The target is the spliceosomal protein DIB1, from Dikarya.

Target sequence: MSYFLPHLPSGWHVDEAIKSEEDRVVVLRFGHDWDSQCMMMDETLYSVAEKVQNFAVIYLVDITEVPDFNKMYELYDPCTVMFFYRNKHIMIDLGTGNNNKI

Starting minibinder: DEEEDEEKEKLALALKIVMGIFQALKKLLKEEEEDDEDKEEIEKIIRRFKKGIKKVFKAFKKEFGEDEEEIEKMFKKVMKKQ

Modelled complex:
Amino acid sequence: MSYFLPHLPSGWHVDEAIKSEEDRVVVLRFGHDWDSQCMMMDETLYSVAEKVQNFAVIYLVDITEVPDFNKMYELYDPCTVMFFYRNKHIMIDLGTGNNNKI
Amino acid sequence: DEEEDEEKEKLALALKIVMGIFQALKKLLKEEEEDDEDKEEIEKIIRRFKKGIKKVFKAFKKEFGEDEEEIEKMFKKVMKKQ
């Protein structure tokens, strides 16, 4: 499922994706396509992507190929999902702890 | 049994993703409530989102009919928090 979702290959592409969406939430999955937690997350993201396409867009980011955000967003877990809206990082509470950890 | 547990995990994760998207929209509303011009635009976005999330829940009920009660419970939680 990871290879069916768009990948952002650099920090510049990540910044452009976040800036370009005026009306949709930008959902970024940080991790690796080969990681087991990311694989489950990506399968789930793929299953919702079409259903939410009118108000959200989903991108995948490899944290080794794109290390630009690792320190800033403390991307130390194998799989992290973050939400951006109108060029702002939006922190959310899903009842499982901080951020969007699986 | 394992197949049912895996499907429940995927459903729970899918609902969390949709909740996250909705919370992101709601948080912006709280930040912009003091600006009347943005309030009308945000209300349009919320109406669009409510229609979209209803479609998502309808699709999930169709796919996961045995878990309909849990899906409805989560939907009410999402809509109540706006």

Every structure and effect below is computed rather than measured, with outcomes drawn from comparisons of predicted interfaces.

## Variant 1

Problem: Would I21V+L25R be preferred over the starting design for engaging the target?

Solution: No; neither is predicted to bind better, so the start remains the running best. On the binder's first helix, the shorter Val21 keeps most of Ile21's hydrophobic partners but loses target Val27 and Val52. Arg25 gives up Leu25's contact with target Val25, while adding a salt bridge to target Asp23 and a hydrogen bond to target Tyr85. Gains and losses may cancel.

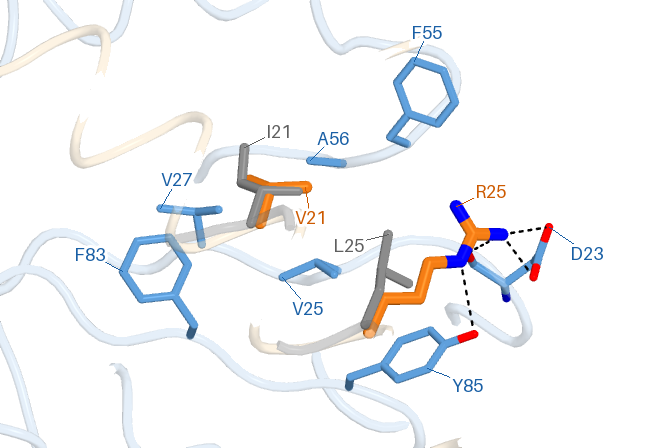
I21V+L25R, with old side chains gray, new ones orange and target residues, including Asp23, Val25, Phe55 and Tyr85, blue. Only one of the repeated predictions is pictured each time, with dashes for its possible hydrogen bonds; a bond that most other predictions lack is treated as absent in the text.

## Variant 2

Problem: Characterise the effect of K10F+L13K on binding to the target.

Solution: Unfavourable: predicted binding suffers. In the first helix, binder Lys10 pairs with target Glu43, and binder Leu13 rests against target Met41 and Thr44. The variant removes one charge and puts another at a hydrophobic contact. It has no reliable pose, and either substitution could be responsible.

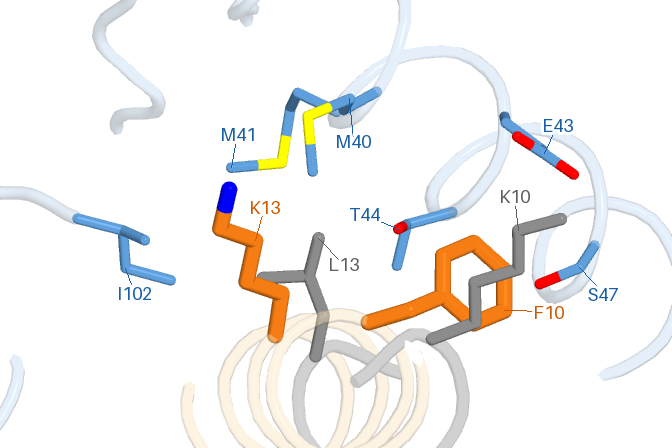
K10F+L13K near target Met40, Met41, Glu43 and Thr44.

## Variant 3

Problem: If Q23N+F49W were made, would binding to the target suffer?

Solution: No, it is expected to hold steady, and the pair is set aside. Binder Gln23 touches target Ile92 and Asp93 and hydrogen-bonds to the latter's backbone; the shorter Asn23 only grazes Ile92. On the binder's second helix, Trp49 meets target Phe55 as Phe49 does. The hydrogen bond seems dispensable, unless the larger ring compensates.

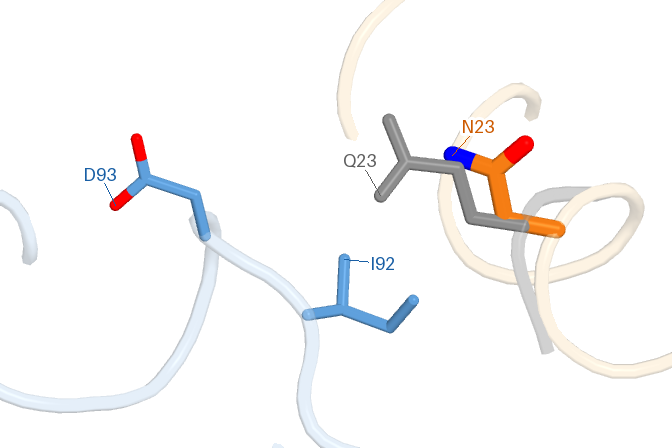
Q23N beside target Ile92 and Asp93.

## Variant 4

Problem: Would E41Y be preferred over the running best for engaging the target?

Solution: No; the two are predicted to bind about equally, so Glu41 stays. This second-helix residue lies near the like charge of target Asp23, to which Tyr41 instead hydrogen-bonds. Binder Ile21 meanwhile loses target Phe55, perhaps offsetting that relief.

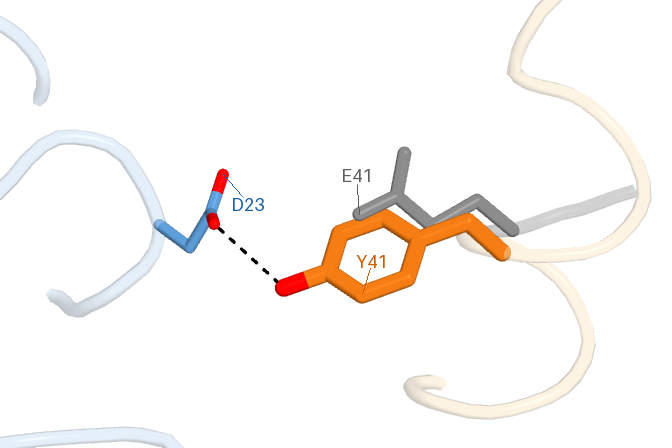
E41Y beside target Asp23, with the old binder laid onto the new pose.

## Variant 5

Problem: Characterise the effect of A24K+R48P on binding to the target.

Solution: Unfavourable: modelled binding suffers, and the binder's placement becomes uncertain. Binder Ala24 nestles against target Val25 and Ile90, where a long, charged lysine may not fit. Proline removes binder Arg48's hydrogen bond to the backbone of target Asn54 and could distort the second helix. Their effects cannot be separated.

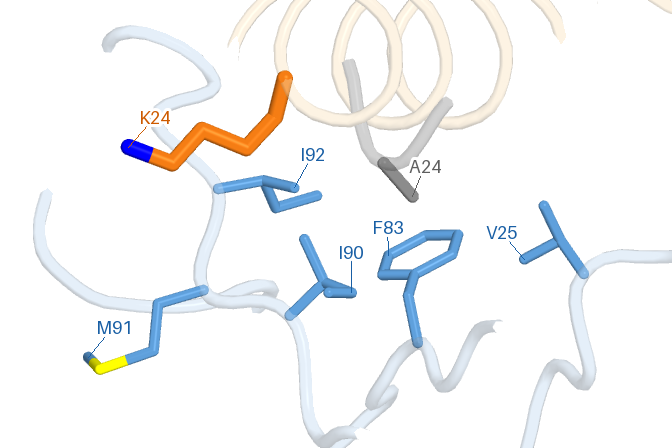
A24K near target Val25, Phe83 and Ile90, with the variant laid onto the earlier design's pose.

## Variant 6

Problem: If L13R were made, would binding to the target suffer?

Solution: Yes, binding is predicted to suffer. Replacing binder Leu13 alone is enough to leave no dependable pose. Its contact with target Met41 and Thr44 probably needs a nonpolar side chain, which also fits the earlier result with lysine.

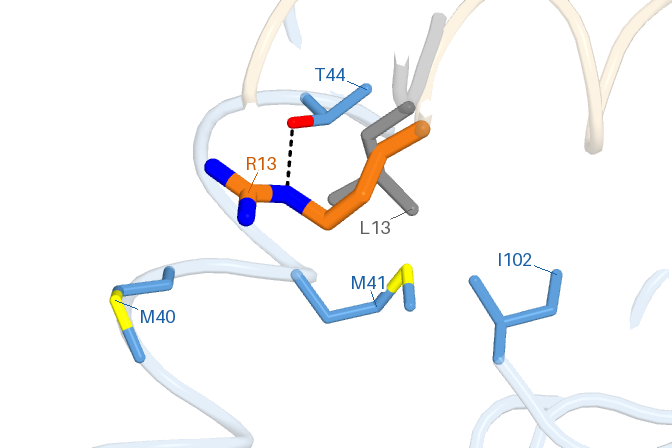
L13R near target Met40, Met41 and Thr44.

## Variant 7

Problem: Would K10L be preferred over the running best for engaging the target?

Solution: No, the running best is predicted to bind better. Leucine cannot reproduce binder Lys10's salt bridge with target Glu43, and no convincing pose emerges. Together with the phenylalanine variant, this suggests that a positive charge here helps position the helix.

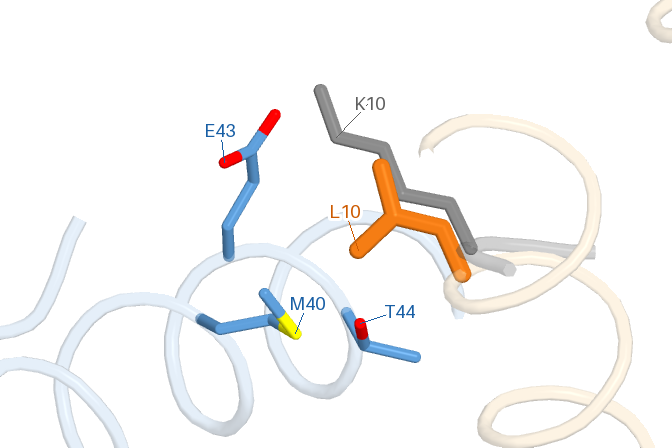
K10L near target Met40, Glu43 and Thr44.

## Variant 8

Problem: Characterise the effect of G52D on binding to the target.

Solution: Favourable: predicted binding improves, making this the running best. Binder Gly52, in the second helix, hardly reaches target Phe55, whereas Asp52 lies against it. Binder Arg48 also gains that ring, while binder Ile21 loses it. Added surface may help, and replacing flexible glycine may steady the helix.

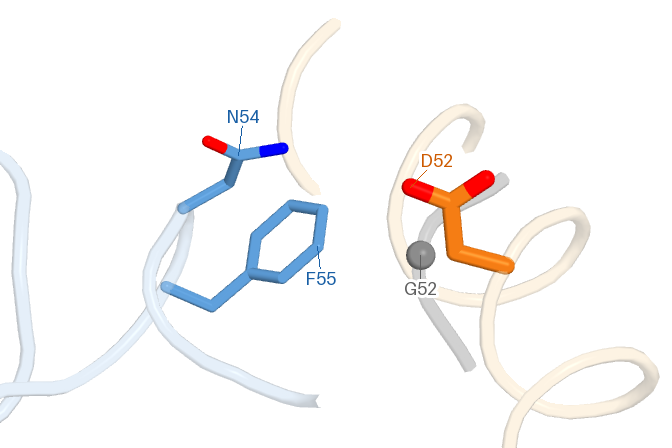
G52D beside target Asn54 and Phe55.

## Variant 9

Problem: If I45V were made, would binding to the target suffer?

Solution: No, it is expected to improve, and Val45 is carried forward. Both side chains only brush target Asp23 and Phe55, and valine also skims target Tyr85. Larger changes occur elsewhere: binder Asp38 pairs with target Arg86, binder Ile42 meets target Tyr85, and binder Leu28 reaches target Lys88. Binder Glu31 loses its bridge to that lysine, and binder Val56 leaves target Lys51. The smaller residue may let the second helix settle differently.

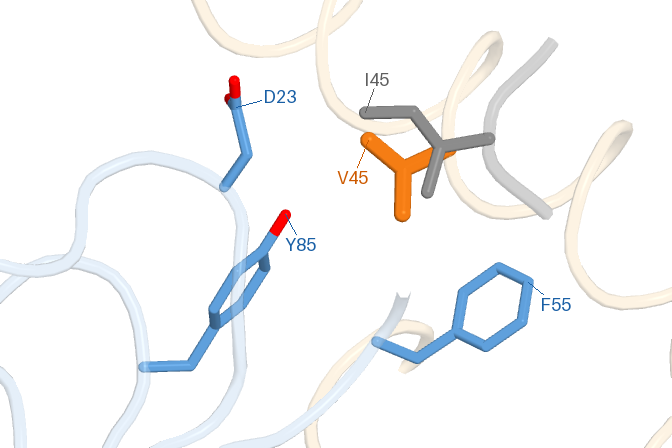
I45V near target Asp23, Phe55 and Tyr85.

## Variant 10

Problem: Would I42L+E68S be preferred over the running best for engaging the target?

Solution: No, the running best has the better predicted binding. Binder Ile42 lies against target Tyr85 and Arg86, but Leu42 only grazes Tyr85. Binder Asp38 loses its bridge to Arg86, although binder Glu31 and Val56 recover their contacts. Binder position 68, in a loop, makes no lasting contact either way, so altered branching at 42 is the likelier, unproven, cause.

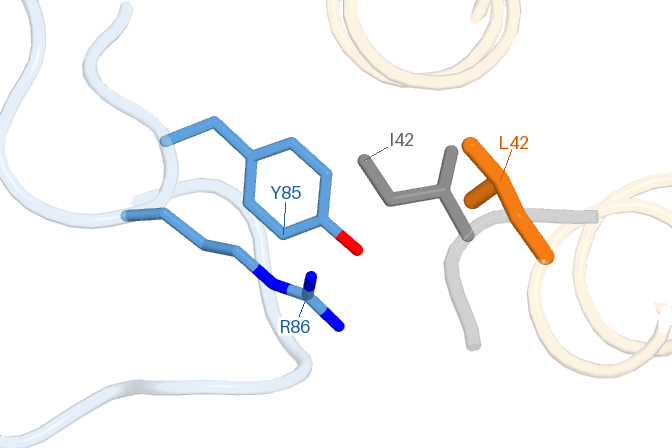
I42L beside target Tyr85 and Arg86.

## Variant 11

Problem: Characterise the effect of I42V+R48L on binding to the target.

Solution: Unfavourable: computed binding suffers. Binder Val42 falls out of contact, and binder Leu48 retains little of Arg48's hold on target Phe55. Shortening both side chains plausibly loosens the second helix, despite gains elsewhere that include a salt bridge from binder Lys81 to target Asp93.

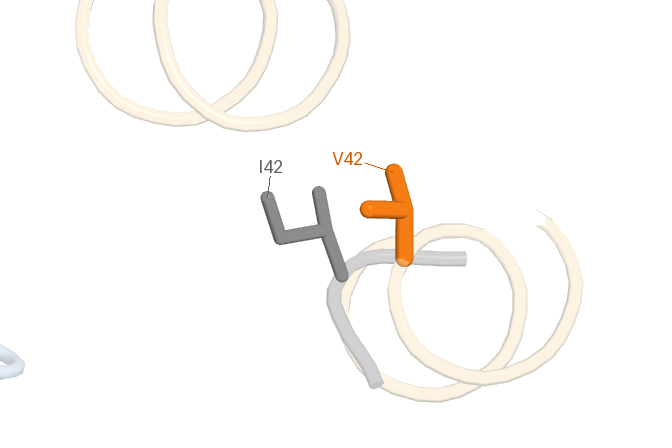
I42V, with the old binder laid onto the new pose and no target residue close enough to draw.

## Variant 12

Problem: If D38R were made, would binding to the target suffer?

Solution: Yes, the prediction is for weaker binding. Reversing this second-helix charge removes the salt bridge to target Arg86. Binder Arg38 instead reaches target Phe55 and hydrogen-bonds to the backbone of target Asp23, while binder Arg48 loses Phe55 and binder Ile21 loses target Val27. The new contacts apparently do not repay those losses.

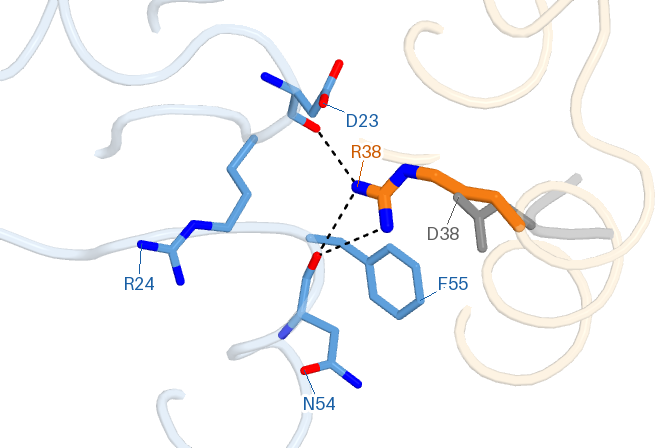
D38R near target Asp23, Asn54 and Phe55, with the old binder laid onto the new pose.

## Variant 13

Problem: Would K16E+E63R be preferred over the running best for engaging the target?

Solution: No, the running best is expected to bind better. Binder position 16, in the first helix, touches target Leu94 with either charge. On the second helix, Arg63 forfeits Glu63's salt bridge to target Lys51, and the binder's Asp38 and Ile42 lose target Arg86 and Tyr85, respectively. Position 63 is the more obvious suspect, but is not tested alone.

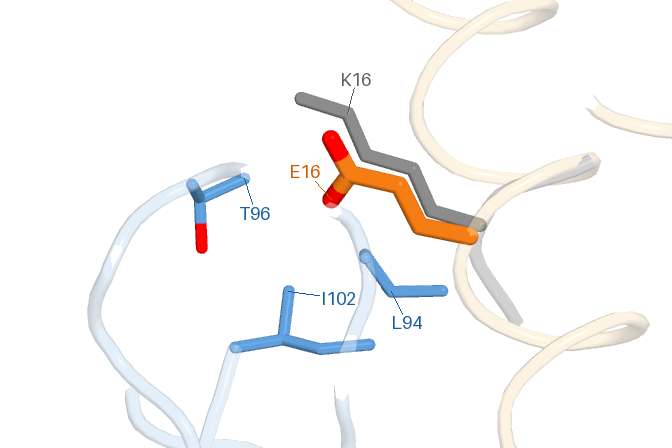
K16E near target Leu94, Thr96 and Ile102.

## Variant 14

Problem: Characterise the effect of K10R+K27F on binding to the target.

Solution: Favourable: modelled binding improves, and both substitutions join the running best. Binder Arg10 keeps the salt bridge to target Glu43 and also lies closely against it. Further along that helix, Phe27 loses Lys27's hydrogen bond to the backbone of target Met91 but sets a hydrophobic ring against target Ile90. Either or both could supply the gain.

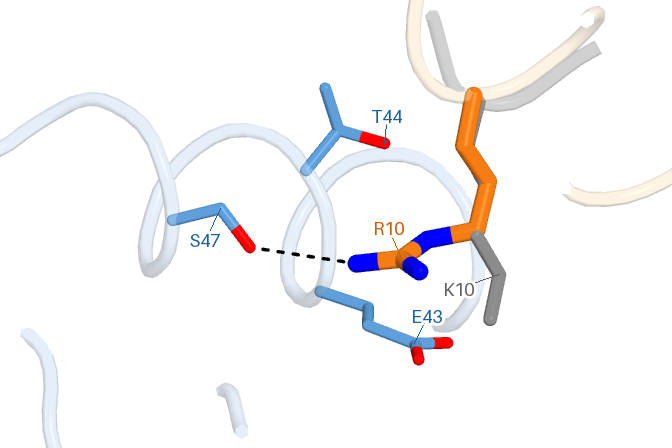
K10R near target Glu43, Thr44 and Ser47.

## Variant 15

Problem: If V18R+R48E were made, would binding to the target suffer?

Solution: No, predicted binding would actually improve, so this becomes the running best. In the first helix, Val18 only skims target Val48 and Val52, whereas Arg18 extends to target Thr44. Binder Glu48 gives up target Phe55 and lightly touches the oppositely charged target Lys51. The pose shifts: binder Glu9, Arg10 and Leu13 gain target Met40, while Leu13 leaves Thr44 and binder Ile21 leaves target Val25. The new seating may matter more than either side chain's own contacts.

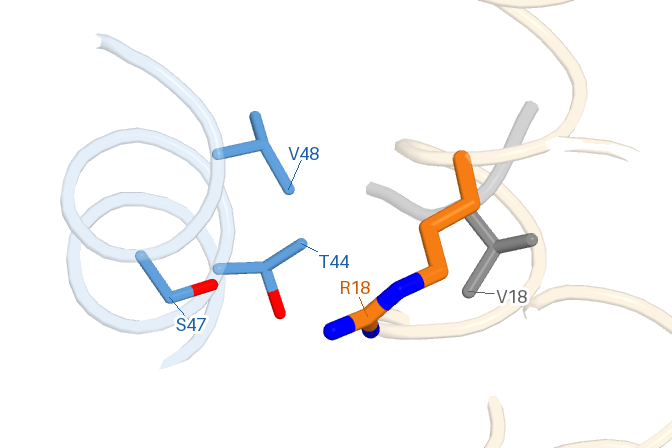
V18R near target Thr44, Ser47 and Val48, with the old binder laid onto the new pose.

## Variant 16

Problem: Would R18H be preferred over the running best for engaging the target?

Solution: No; neither has a predicted advantage, and Arg18 stays. Binder His18 contacts target Val48 instead of Thr44, which binder Ala14 now touches. Arginine's length and full charge therefore seem unnecessary here.

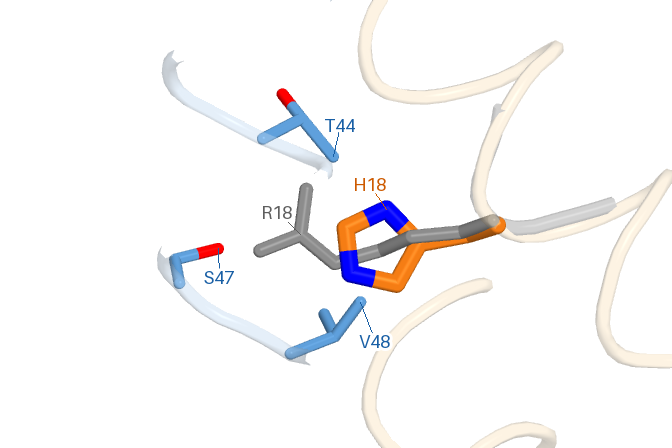
R18H near target Thr44, Ser47 and Val48.

## Variant 17

Problem: Characterise the effect of I42M on binding to the target.

Solution: Neutral: predicted binding is essentially unaltered, so Ile42 stays. In the shifted pose, binder position 42 faces target Phe55, which either hydrophobic side chain reaches. Binder Lys16 and Met19 lose target Leu94, and binder Gln23 loses close contact with target Asp93; the contacts do not explain why this costs so little.

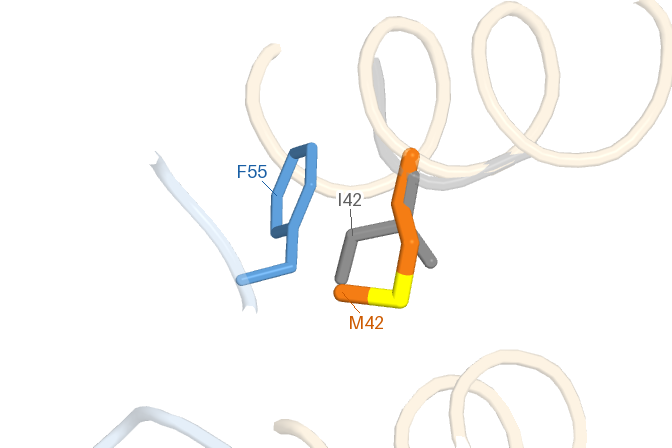
I42M beside target Phe55.

## What the predictions favor

The overall best carries K10R+V18R+K27F+I45V+R48E+G52D. It has a confidently modelled interface and is predicted to bind far better than the start.

Final sequence: DEEEDEEKERLALALKIRMGIFQALKFLLKEEEEDDEDKEEIEKVIREFKKDIKKVFKAFKKEFGEDEEEIEKMFKKVMKKQ

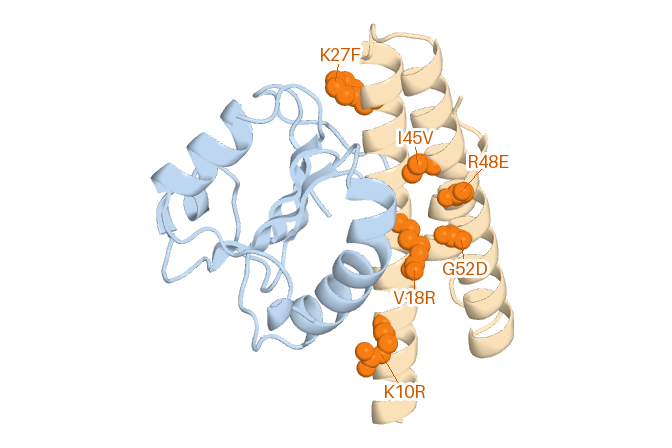
The final complex, with the target pale blue, the binder pale orange and side chains that differ from the start as orange spheres.

The predictions favor a largely hydrophobic face on the binder's first helix. Leu13 covers target Met40 and Met41; Ile17, never varied, reaches target Met41, Thr44, Leu45, Val81 and Ile102. Binder Ile21 and Ala24 meet target Phe83, while binder Phe27 and Leu28 flank target Tyr85. Binder position 10 favors a positive side chain opposite target Glu43, and 18 accepts arginine or histidine.

On the binder's second helix, hydrophobic residues at 42 and 45 cover target Phe55, with valine preferred to isoleucine at 45. Binder Phe49 lies against target Val48 and Val52, and aspartate at binder position 52, preferred to glycine, ends up paired with target Lys51. The third helix adds untested contacts, binder Met74 and Val78 with target Leu94 and binder Lys77 with target Asp93.

The clearest things to avoid in the binder are a hydrophobic residue at 10 and a positive charge at 13. Arginine at 38 is also disfavored, at least in the earlier pose. Lysine at 24, proline at 48, leucine or valine at 42 and arginine at 63 warrant caution, though each is tested only alongside another substitution.